The target is a phage tail assembly protein from Acinetobacter.

Target sequence: MTVAELPEYIVECAEGYKISLNKPITIDSASVQVLTMREPTVQDMLVAEMQAKGQSEANQEIAMFANLCSVAPDNIKGATLKDYRRIQEAFKLFTA

Starting antibody Fv, numbered sequentially along each chain: VH: QVQLVQSGAEVKKPGSSVKVSCKASGGSFRRLILSWVRQAPGQGLEWMGSIFPLFKIINYAQKFQGRVTITADESTSTAYMELSSLRSEDTAVYYCARLEISGYRHWGQGTLVTVSS VL: DIQMTQSPSSVSASVGDRVTITCRASQGVSSYLNWYQQKPGKAPKLLIYAASKLQSGVPSRFSGSGSGTDFTLTISSLQPEDFATYYCQQNRYLVTFGQGTKVEIK

Predicted complex (target, then binder):
């Protein structure tokens, strides 16, 4: 495995991956530039599906990312589209 | 209300492969978490694996790793389970079922696969 | 993989009897444990989810208890329609079913 497999904004850690955002987001009135995403489980998939019942696929994905990063869905919704794609890229590393 | 309809019964020779389909209707296919569970005659339920199309995640039971392939075709709302290198002990009813936080409430009708010489 | 072991493998009981089936997980599964009833030729039917929550439409004579590694399904007063095989299933670490418990009516 080579270092070149990870984008520069993603760093592996004990919990999973740390994601550096291009623009910080607000969490509980704090400015946050780095999210930590833990490895998803089957239970995480089930919880996200339940939380987004009656909502869009986008909201189900947002609920998943919020749970894995230990933040609220509105915090993820506050990310720029560019930064949302960084979060998606980190998630894909668990599905390779 | 999600409905799961599976392909018909199959008879196969040892060493061959079988591919069973499961068509989902009444919901958003990509949002479903679909599992394959088999049951040999007179035996218990055995989970083979699950597919989560929205997240592009596939999980396999250790016993079937390397022999089972689970896929999905979003354009037809159909999941597939292919089991290779068939043996007589693979004779079973194969179910697809939707996994929810409350467990498996929705099951396909089952597909009998018979492996014989 | 988590092993799920049910006891007993079978039980023969009379209508009105209290029937208790146990399920033991090889690792803690918290409350992520479900119980199913299966009759011959049919797909399993969910009875209990999250260890103790009764599925809609299931008679109140069915109850579930336990957490962690030890779980119990209880039928408080066995009815003729309760002849079936019962399975526990965990979904904390992938998915695993118990081997089943056959309940026969005398």
């Amino acid at each position: 495995m080579t270092v070149a497999e990870l984008p520069e904004y993603i760093v592996e850690c004990a919990e999973g991956y740390k994601i550096s955002l291009n623009k910080p987001i607000t969490i509980d009135s704090a400015s946050v530039q780095v999210l930590t995403m833990r490895e998803p489980t089957v239970q995480d998939m089930l919880v996200a599906e339940m939380q987004a019942k009656g909502q869009s696929e986008a909201n189900q994905e947002i609920a998943m990312f919020a749970n894995l990063c230990s933040v609220a869905p509105d915090n993820i919704k506050g990310a720029t589209l560019k930064d949302y794609r960084r979060i998606q890229e980190a998630f894909k590393l668990f599905t390779a | 209300q999600v409905q799961l309809v599976q392909s018909g019964a199959e008879v196969k020779k040892p060493g061959s492969s079988v591919k069973v389909s499961c068509k989902a209707s009444g919901g958003s296919f990509r949002r479903l978490i679909l599992s394959w569970v088999r049951q040999a005659p007179g035996q218990g339920l055995e989970w083979m694996g699950s597919i989560f199309p929205l997240f592009k995640i596939i999980n396999y039971a250790q016993k079937f790793q390397g022999r089972v392939t689970i896929t999905a075709d979003e354009s037809t709302s159909t999941a597939y389970m292919e089991l290779s290198s068939l043996r007589s002990e693979d004779t079973a009813v194969y179910y697809c079922a939707r996994l929810e936080i409350s467990g498996y409430r929705h099951w396909g009708q089952g597909t009998l696969v018979t492996v014989s010489s | 993989d988590i092993q799920m072991t049910q006891s007993p493998s079978s039980v023969s009981a009379s209508v009105g009897d209290r029937v208790t089936i146990t399920c033991r997980a090889s690792q803690g599964v918290s409350s992520y444990l479900n119980w199913y009833q299966q009759k011959p030729g049919k797909a399993p039917k969910l009875l209990i989810y999250a260890a103790s929550k009764l599925q809609s439409g299931v008679p109140s004579r069915f109850s579930g208890s336990g957490s962690g590694t030890d779980f119990t399904l209880t039928i408080s007063s066995l009815q003729p329609e309760d002849f079936a095989t019962y399975y526990c299933q965990q979904n904390r670490y992938l998915v695993t079913f118990g081997q089943g418990t056959k309940v026969e009516i005398k």

Every structure and binding outcome described here is computed rather than measured.

## Variant 1: heavy-chain R31L

Heavy-chain R31L is predicted to bind far more weakly than the starting design, which remains the reference. In CDR-H1, R31 hydrogen-bonds to target Q60 and the backbone of target A52 and Q55, and rests against target E57. With leucine, no reliable bound structure emerges. Its side chain cannot form hydrogen bonds, which probably removes an anchor on this polar patch.

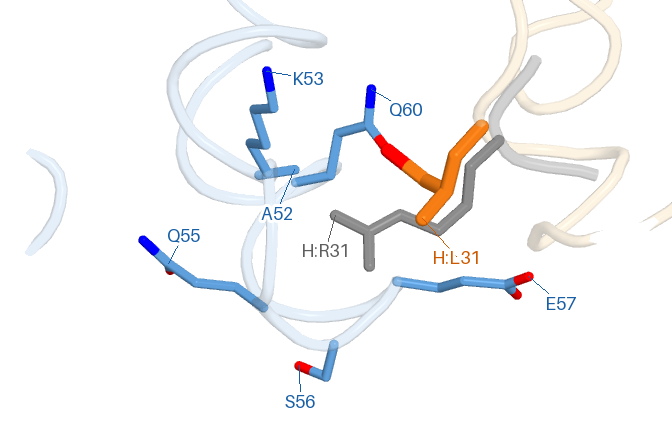
Heavy-chain R31L near target A52, Q55, E57 and Q60, with the old side chain gray, the new one orange and target residues blue. The close-ups each come from a single predicted structure, whose polar contacts are dashed; only those that persist from model to model count as bonds in the text.

## Variant 2: light-chain L94Y

The light-chain L94Y complex is predicted to be about as tight as the reference. Leucine and tyrosine both only graze target V42 from CDR-L3, so the ring adds no evident packing. The mutation is not kept.

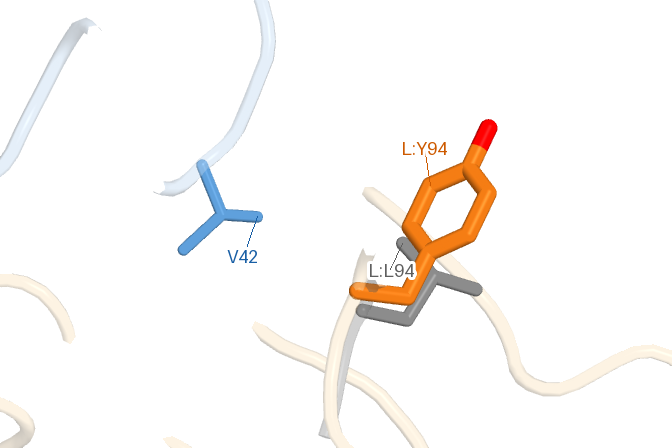
Light-chain L94Y beside target V42.

## Variant 3: heavy-chain K56H

Against the reference, heavy-chain K56H likely ties on predicted binding and is set aside. Either side chain at this CDR-H2 position lies at the fringe of target T95. Heavy-chain R31 gains packing against target Q60, without apparent benefit.

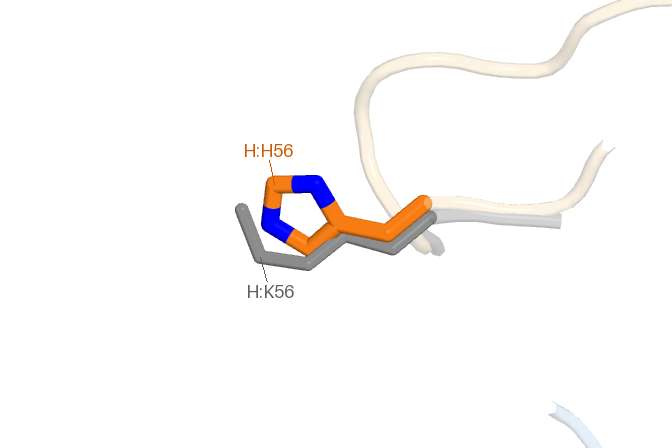
Heavy-chain K56H, with no target residue close enough to be drawn.

## Variant 4: light-chain Y32S

With light-chain Y32S, the antibody is expected to bind much like the reference, which stands. The CDR-L1 tyrosine lies against target Q43, whereas serine scarcely reaches it. That packing therefore appears dispensable.

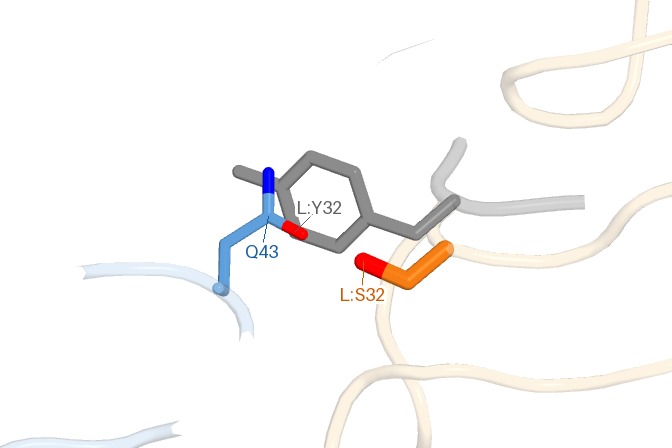
Light-chain Y32S beside target Q43.

## Variant 5: heavy-chain F55W

Heavy-chain F55W leaves predicted binding essentially unchanged and is not adopted. Both CDR-H2 rings cover target M45, M64 and F91, with tryptophan exchanging contact with target E61 for Q60. This hydrophobic patch seems to accept either aromatic residue.

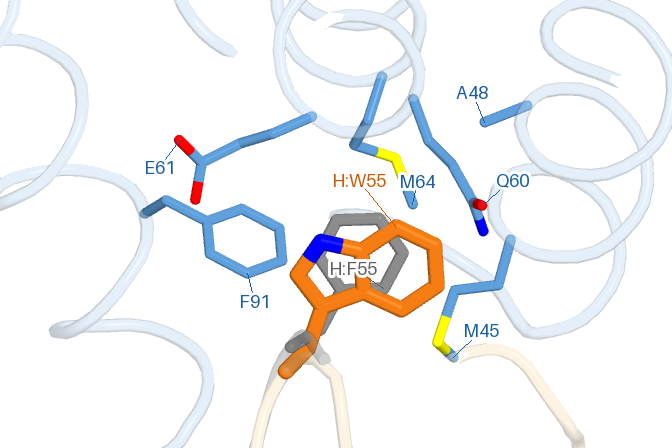
Heavy-chain F55W among target M45, Q60, E61, M64 and F91.

## Variant 6: heavy-chain R105Y

Computed binding places heavy-chain R105Y level with the reference, which is retained. Neither residue at this CDR-H3 position makes lasting contact with the target, consistent with the lack of effect.

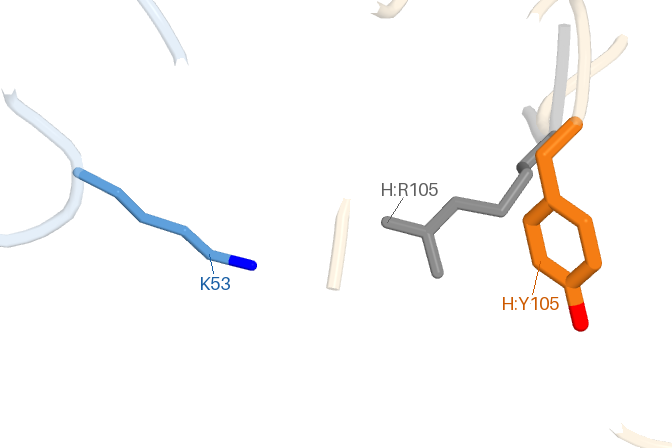
Heavy-chain R105Y near target K53.

## Variant 7: heavy-chain R31H/R98K

The predicted verdict on heavy-chain R31H/R98K is severely impaired binding, and the pair is discarded. No dependable complex is obtained. The mutations replace both the arginine that hydrogen-bonds around target A52, Q55 and Q60 and the CDR-H3 arginine that forms a salt bridge with target E49. Histidine is shorter, and lysine keeps the charge with different geometry. Either could contribute, although R31L already shows that position 31 is sensitive.

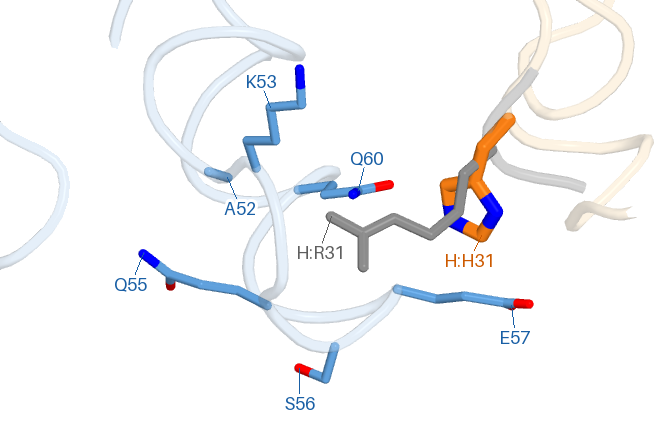
Heavy-chain R31H near target A52, Q55, E57 and Q60.

## Variant 8: light-chain L94G

The light-chain L94G complex is modelled as about equal in strength to the reference, which stays. Glycine, like leucine, is marginal to target V42. Light-chain N91 gains contact with target L46 while heavy-chain I57 loses contact with target T95, changes that may offset each other.

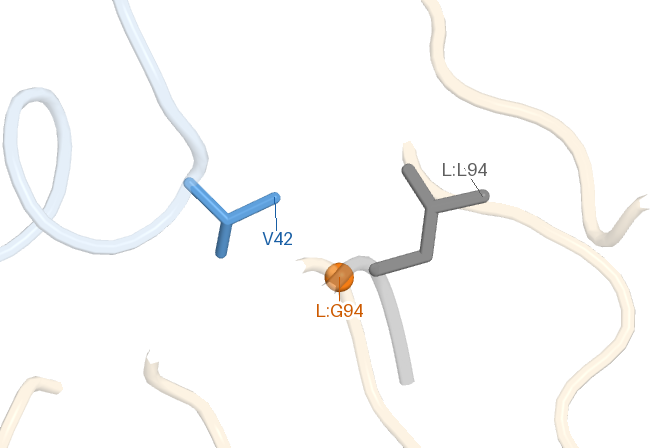
Light-chain L94G beside target V42.

## Variant 9: light-chain L94S

Against the reference, light-chain L94S wins by a large margin in predicted binding and becomes the new reference. Serine itself still only brushes target V42. However, the backbone of nearby light-chain R92 now hydrogen-bonds to target T41 and the backbone of target Q43, and heavy-chain F55 gains packing against target Q60. A small polar residue may help CDR-L3 settle against the target. Small size alone seems insufficient, since glycine gives no such gain.

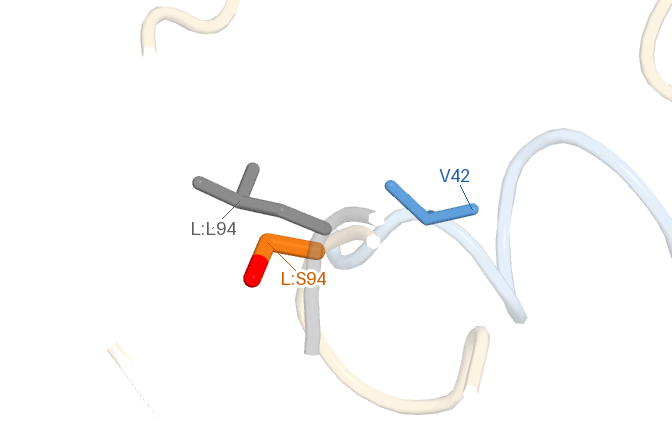
Light-chain L94S beside target V42.

## Variant 10: heavy-chain K56N/light-chain S94V

With heavy-chain K56N/light-chain S94V, the antibody is predicted to bind more weakly, so the reference holds. The two positions remain peripheral to target T95 and V42, respectively, but light-chain Y93 loses its backbone hydrogen bond with target V42. The branched, nonpolar valine may disturb CDR-L3, although neither mutation is tested alone.

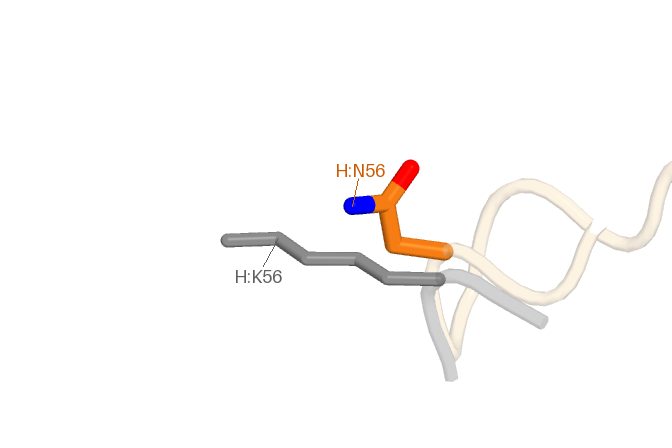
Heavy-chain K56N, with no target residue close enough to be drawn.

## Variant 11: heavy-chain K56R

Heavy-chain K56R has little effect on predicted binding and is not carried forward. Where lysine only skims target T95, arginine forms a backbone-to-backbone hydrogen bond with target A96. This bond does not involve the side chain and, at the target's C-terminus, may be worth little.

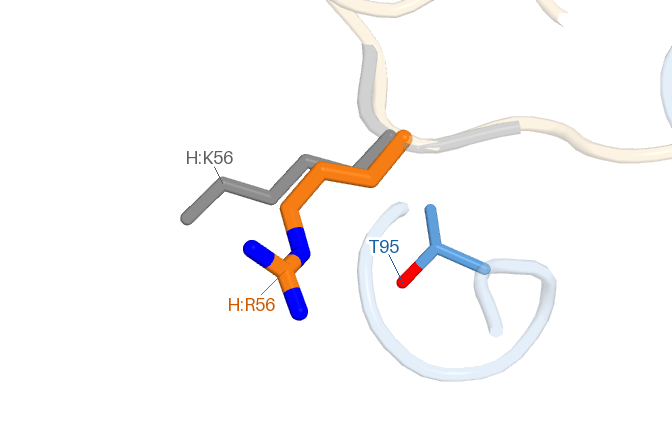
Heavy-chain K56R near target T95.

## Variant 12: heavy-chain E100R

Computed binding places heavy-chain E100R below the reference, which is retained. The CDR-H3 glutamate hardly contacts target L46, whereas arginine forms a salt bridge with target E49. Heavy-chain I33 and N59 also gain packing on target E49 and V42, respectively. However, hydrogen bonds are lost from heavy-chain R31 to target Q60 and from the light-chain R92 backbone to target T41. In this background, those losses may outweigh the favorable charge pairing.

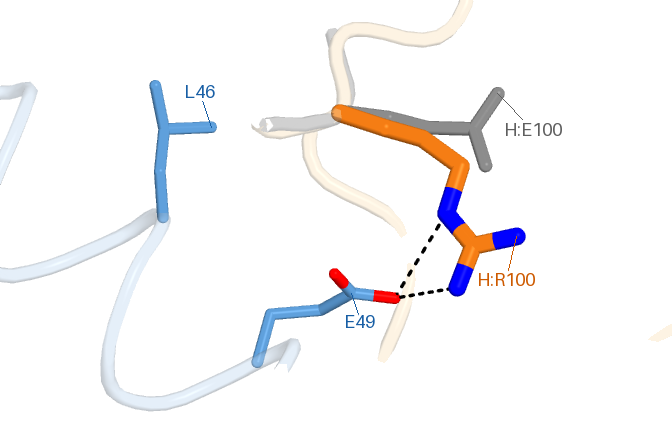
Heavy-chain E100R near target L46 and E49.

## Variant 13: heavy-chain L99F/light-chain Y93F

Heavy-chain L99F/light-chain Y93F is predicted to be an impaired binder and is dropped. In CDR-H3, F99 keeps leucine's contact with target L46 and adds target V42, which heavy-chain N59 also reaches. Light-chain F93 keeps the backbone bond with target V42 but loses tyrosine's packing on target T41, and the light-chain R92 backbone loses its bond to T41. The weakened hold on T41 is a plausible cause, but cannot be assigned to either mutation.

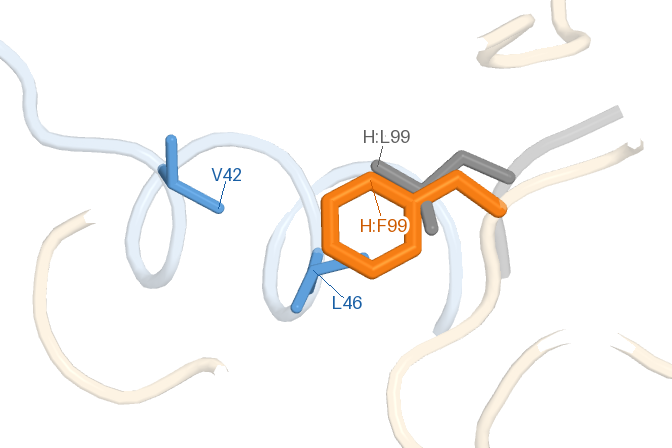
Heavy-chain L99F near target V42 and L46.

## Variant 14: heavy-chain L54R

The heavy-chain L54R complex is predicted to be tighter than the reference and replaces it. The CDR-H2 leucine merely lies against target E57 and Q60. Arginine keeps the packing on E57, forms a salt bridge with it, and hydrogen-bonds to its backbone and to Q60, which probably suits this acidic, polar surface better. Heavy-chain I33 and F52 gain packing against target E49. Meanwhile, heavy-chain R31 loses its contacts with target A52, Q55 and E57, suggesting that R54 takes over part of its anchoring role.

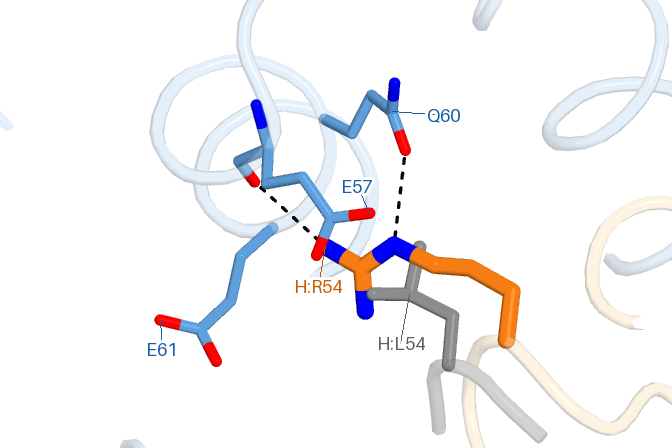
Heavy-chain L54R near target E57, Q60 and E61.

## Variant 15: heavy-chain I57T

Against the reference, heavy-chain I57T likely loses on predicted binding and is not kept. The CDR-H2 isoleucine fits against target P40, M45 and F91, whereas threonine retains only F91. The salt bridge from heavy-chain R54 to target E57 also disappears. New packing of heavy-chain N59 on target V42 and light-chain N91 on target L46 does not compensate. Threonine is probably too small and polar for this hydrophobic site.

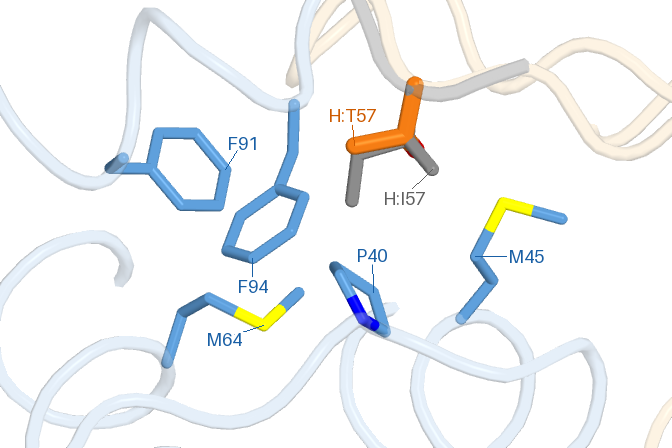
Heavy-chain I57T among target P40, M45 and F91.

## Variant 16: heavy-chain R31Y/E100R

With heavy-chain R31Y/E100R, the antibody is predicted to bind more strongly and becomes the reference. R31, by now only skirting target E49 and K53, gives way to a tyrosine that rests against target A52 and Q60 and hydrogen-bonds to Q60. R100 replaces glutamate's marginal contact with target L46 with a salt bridge to target E49, and heavy-chain N59 reaches target V42. In exchange, heavy-chain R54 loses its packing and salt bridge with target E57, and light-chain R92 loses its backbone bond with target Q43.

Tyrosine may supply the Q60 bond that E100R alone displaced. However, R54 is also new since that variant, so neither mutation can be credited separately.

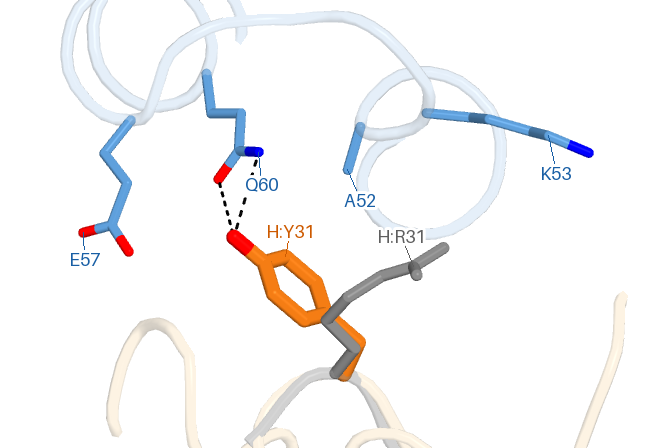
Heavy-chain R31Y near target A52, K53, E57 and Q60.

## Final design and target preferences

The best design carries light-chain L94S and heavy-chain R31Y/L54R/E100R. It is predicted to bind far better than the starting design, with a confidently modelled interface.

Final sequence: VH: QVQLVQSGAEVKKPGSSVKVSCKASGGSFRYLILSWVRQAPGQGLEWMGSIFPRFKIINYAQKFQGRVTITADESTSTAYMELSSLRSEDTAVYYCARLRISGYRHWGQGTLVTVSS VL: DIQMTQSPSSVSASVGDRVTITCRASQGVSSYLNWYQQKPGKAPKLLIYAASKLQSGVPSRFSGSGSGTDFTLTISSLQPEDFATYYCQQNRYSVTFGQGTKVEIK

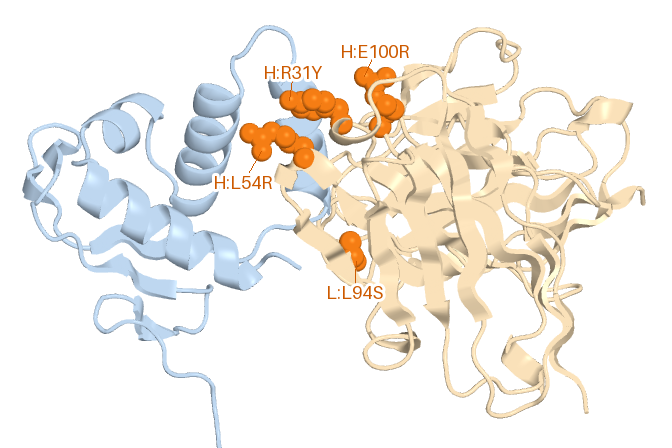
The whole final complex, with the target pale blue, the binder pale orange and the side chains that differ from the start as orange spheres.

The predictions favor a hydrophobic core bordered by basic and hydrogen-bonding residues. Heavy-chain I33, F52, F55, I57, L99 and I101 cover the target surface formed by P40, M45, L46, M50, M64 and F91. Position 55 accepts phenylalanine or tryptophan, while position 57 favors isoleucine over the smaller, polar threonine.

Arginines meet the target's acidic residues: heavy-chain R30 and R54 at E57, and R98 and R100 at E49. Position 54 favors arginine over leucine, whereas R100 is part of a predicted gain only alongside Y31 and R54. Heavy-chain position 31 appears to need a long side chain that can hydrogen-bond to target Q60. On the light chain, serine is favored at position 94, apparently by supporting CDR-L3 backbone bonds around target T41 and V42.

The predictions argue against replacing heavy-chain R31 with leucine while it anchors the interface, against heavy-chain R31H/R98K, and against gaining contacts at the expense of those CDR-L3 bonds. The substitutions tried singly at heavy-chain 56 and 105 and light-chain 32 offer no predicted advantage.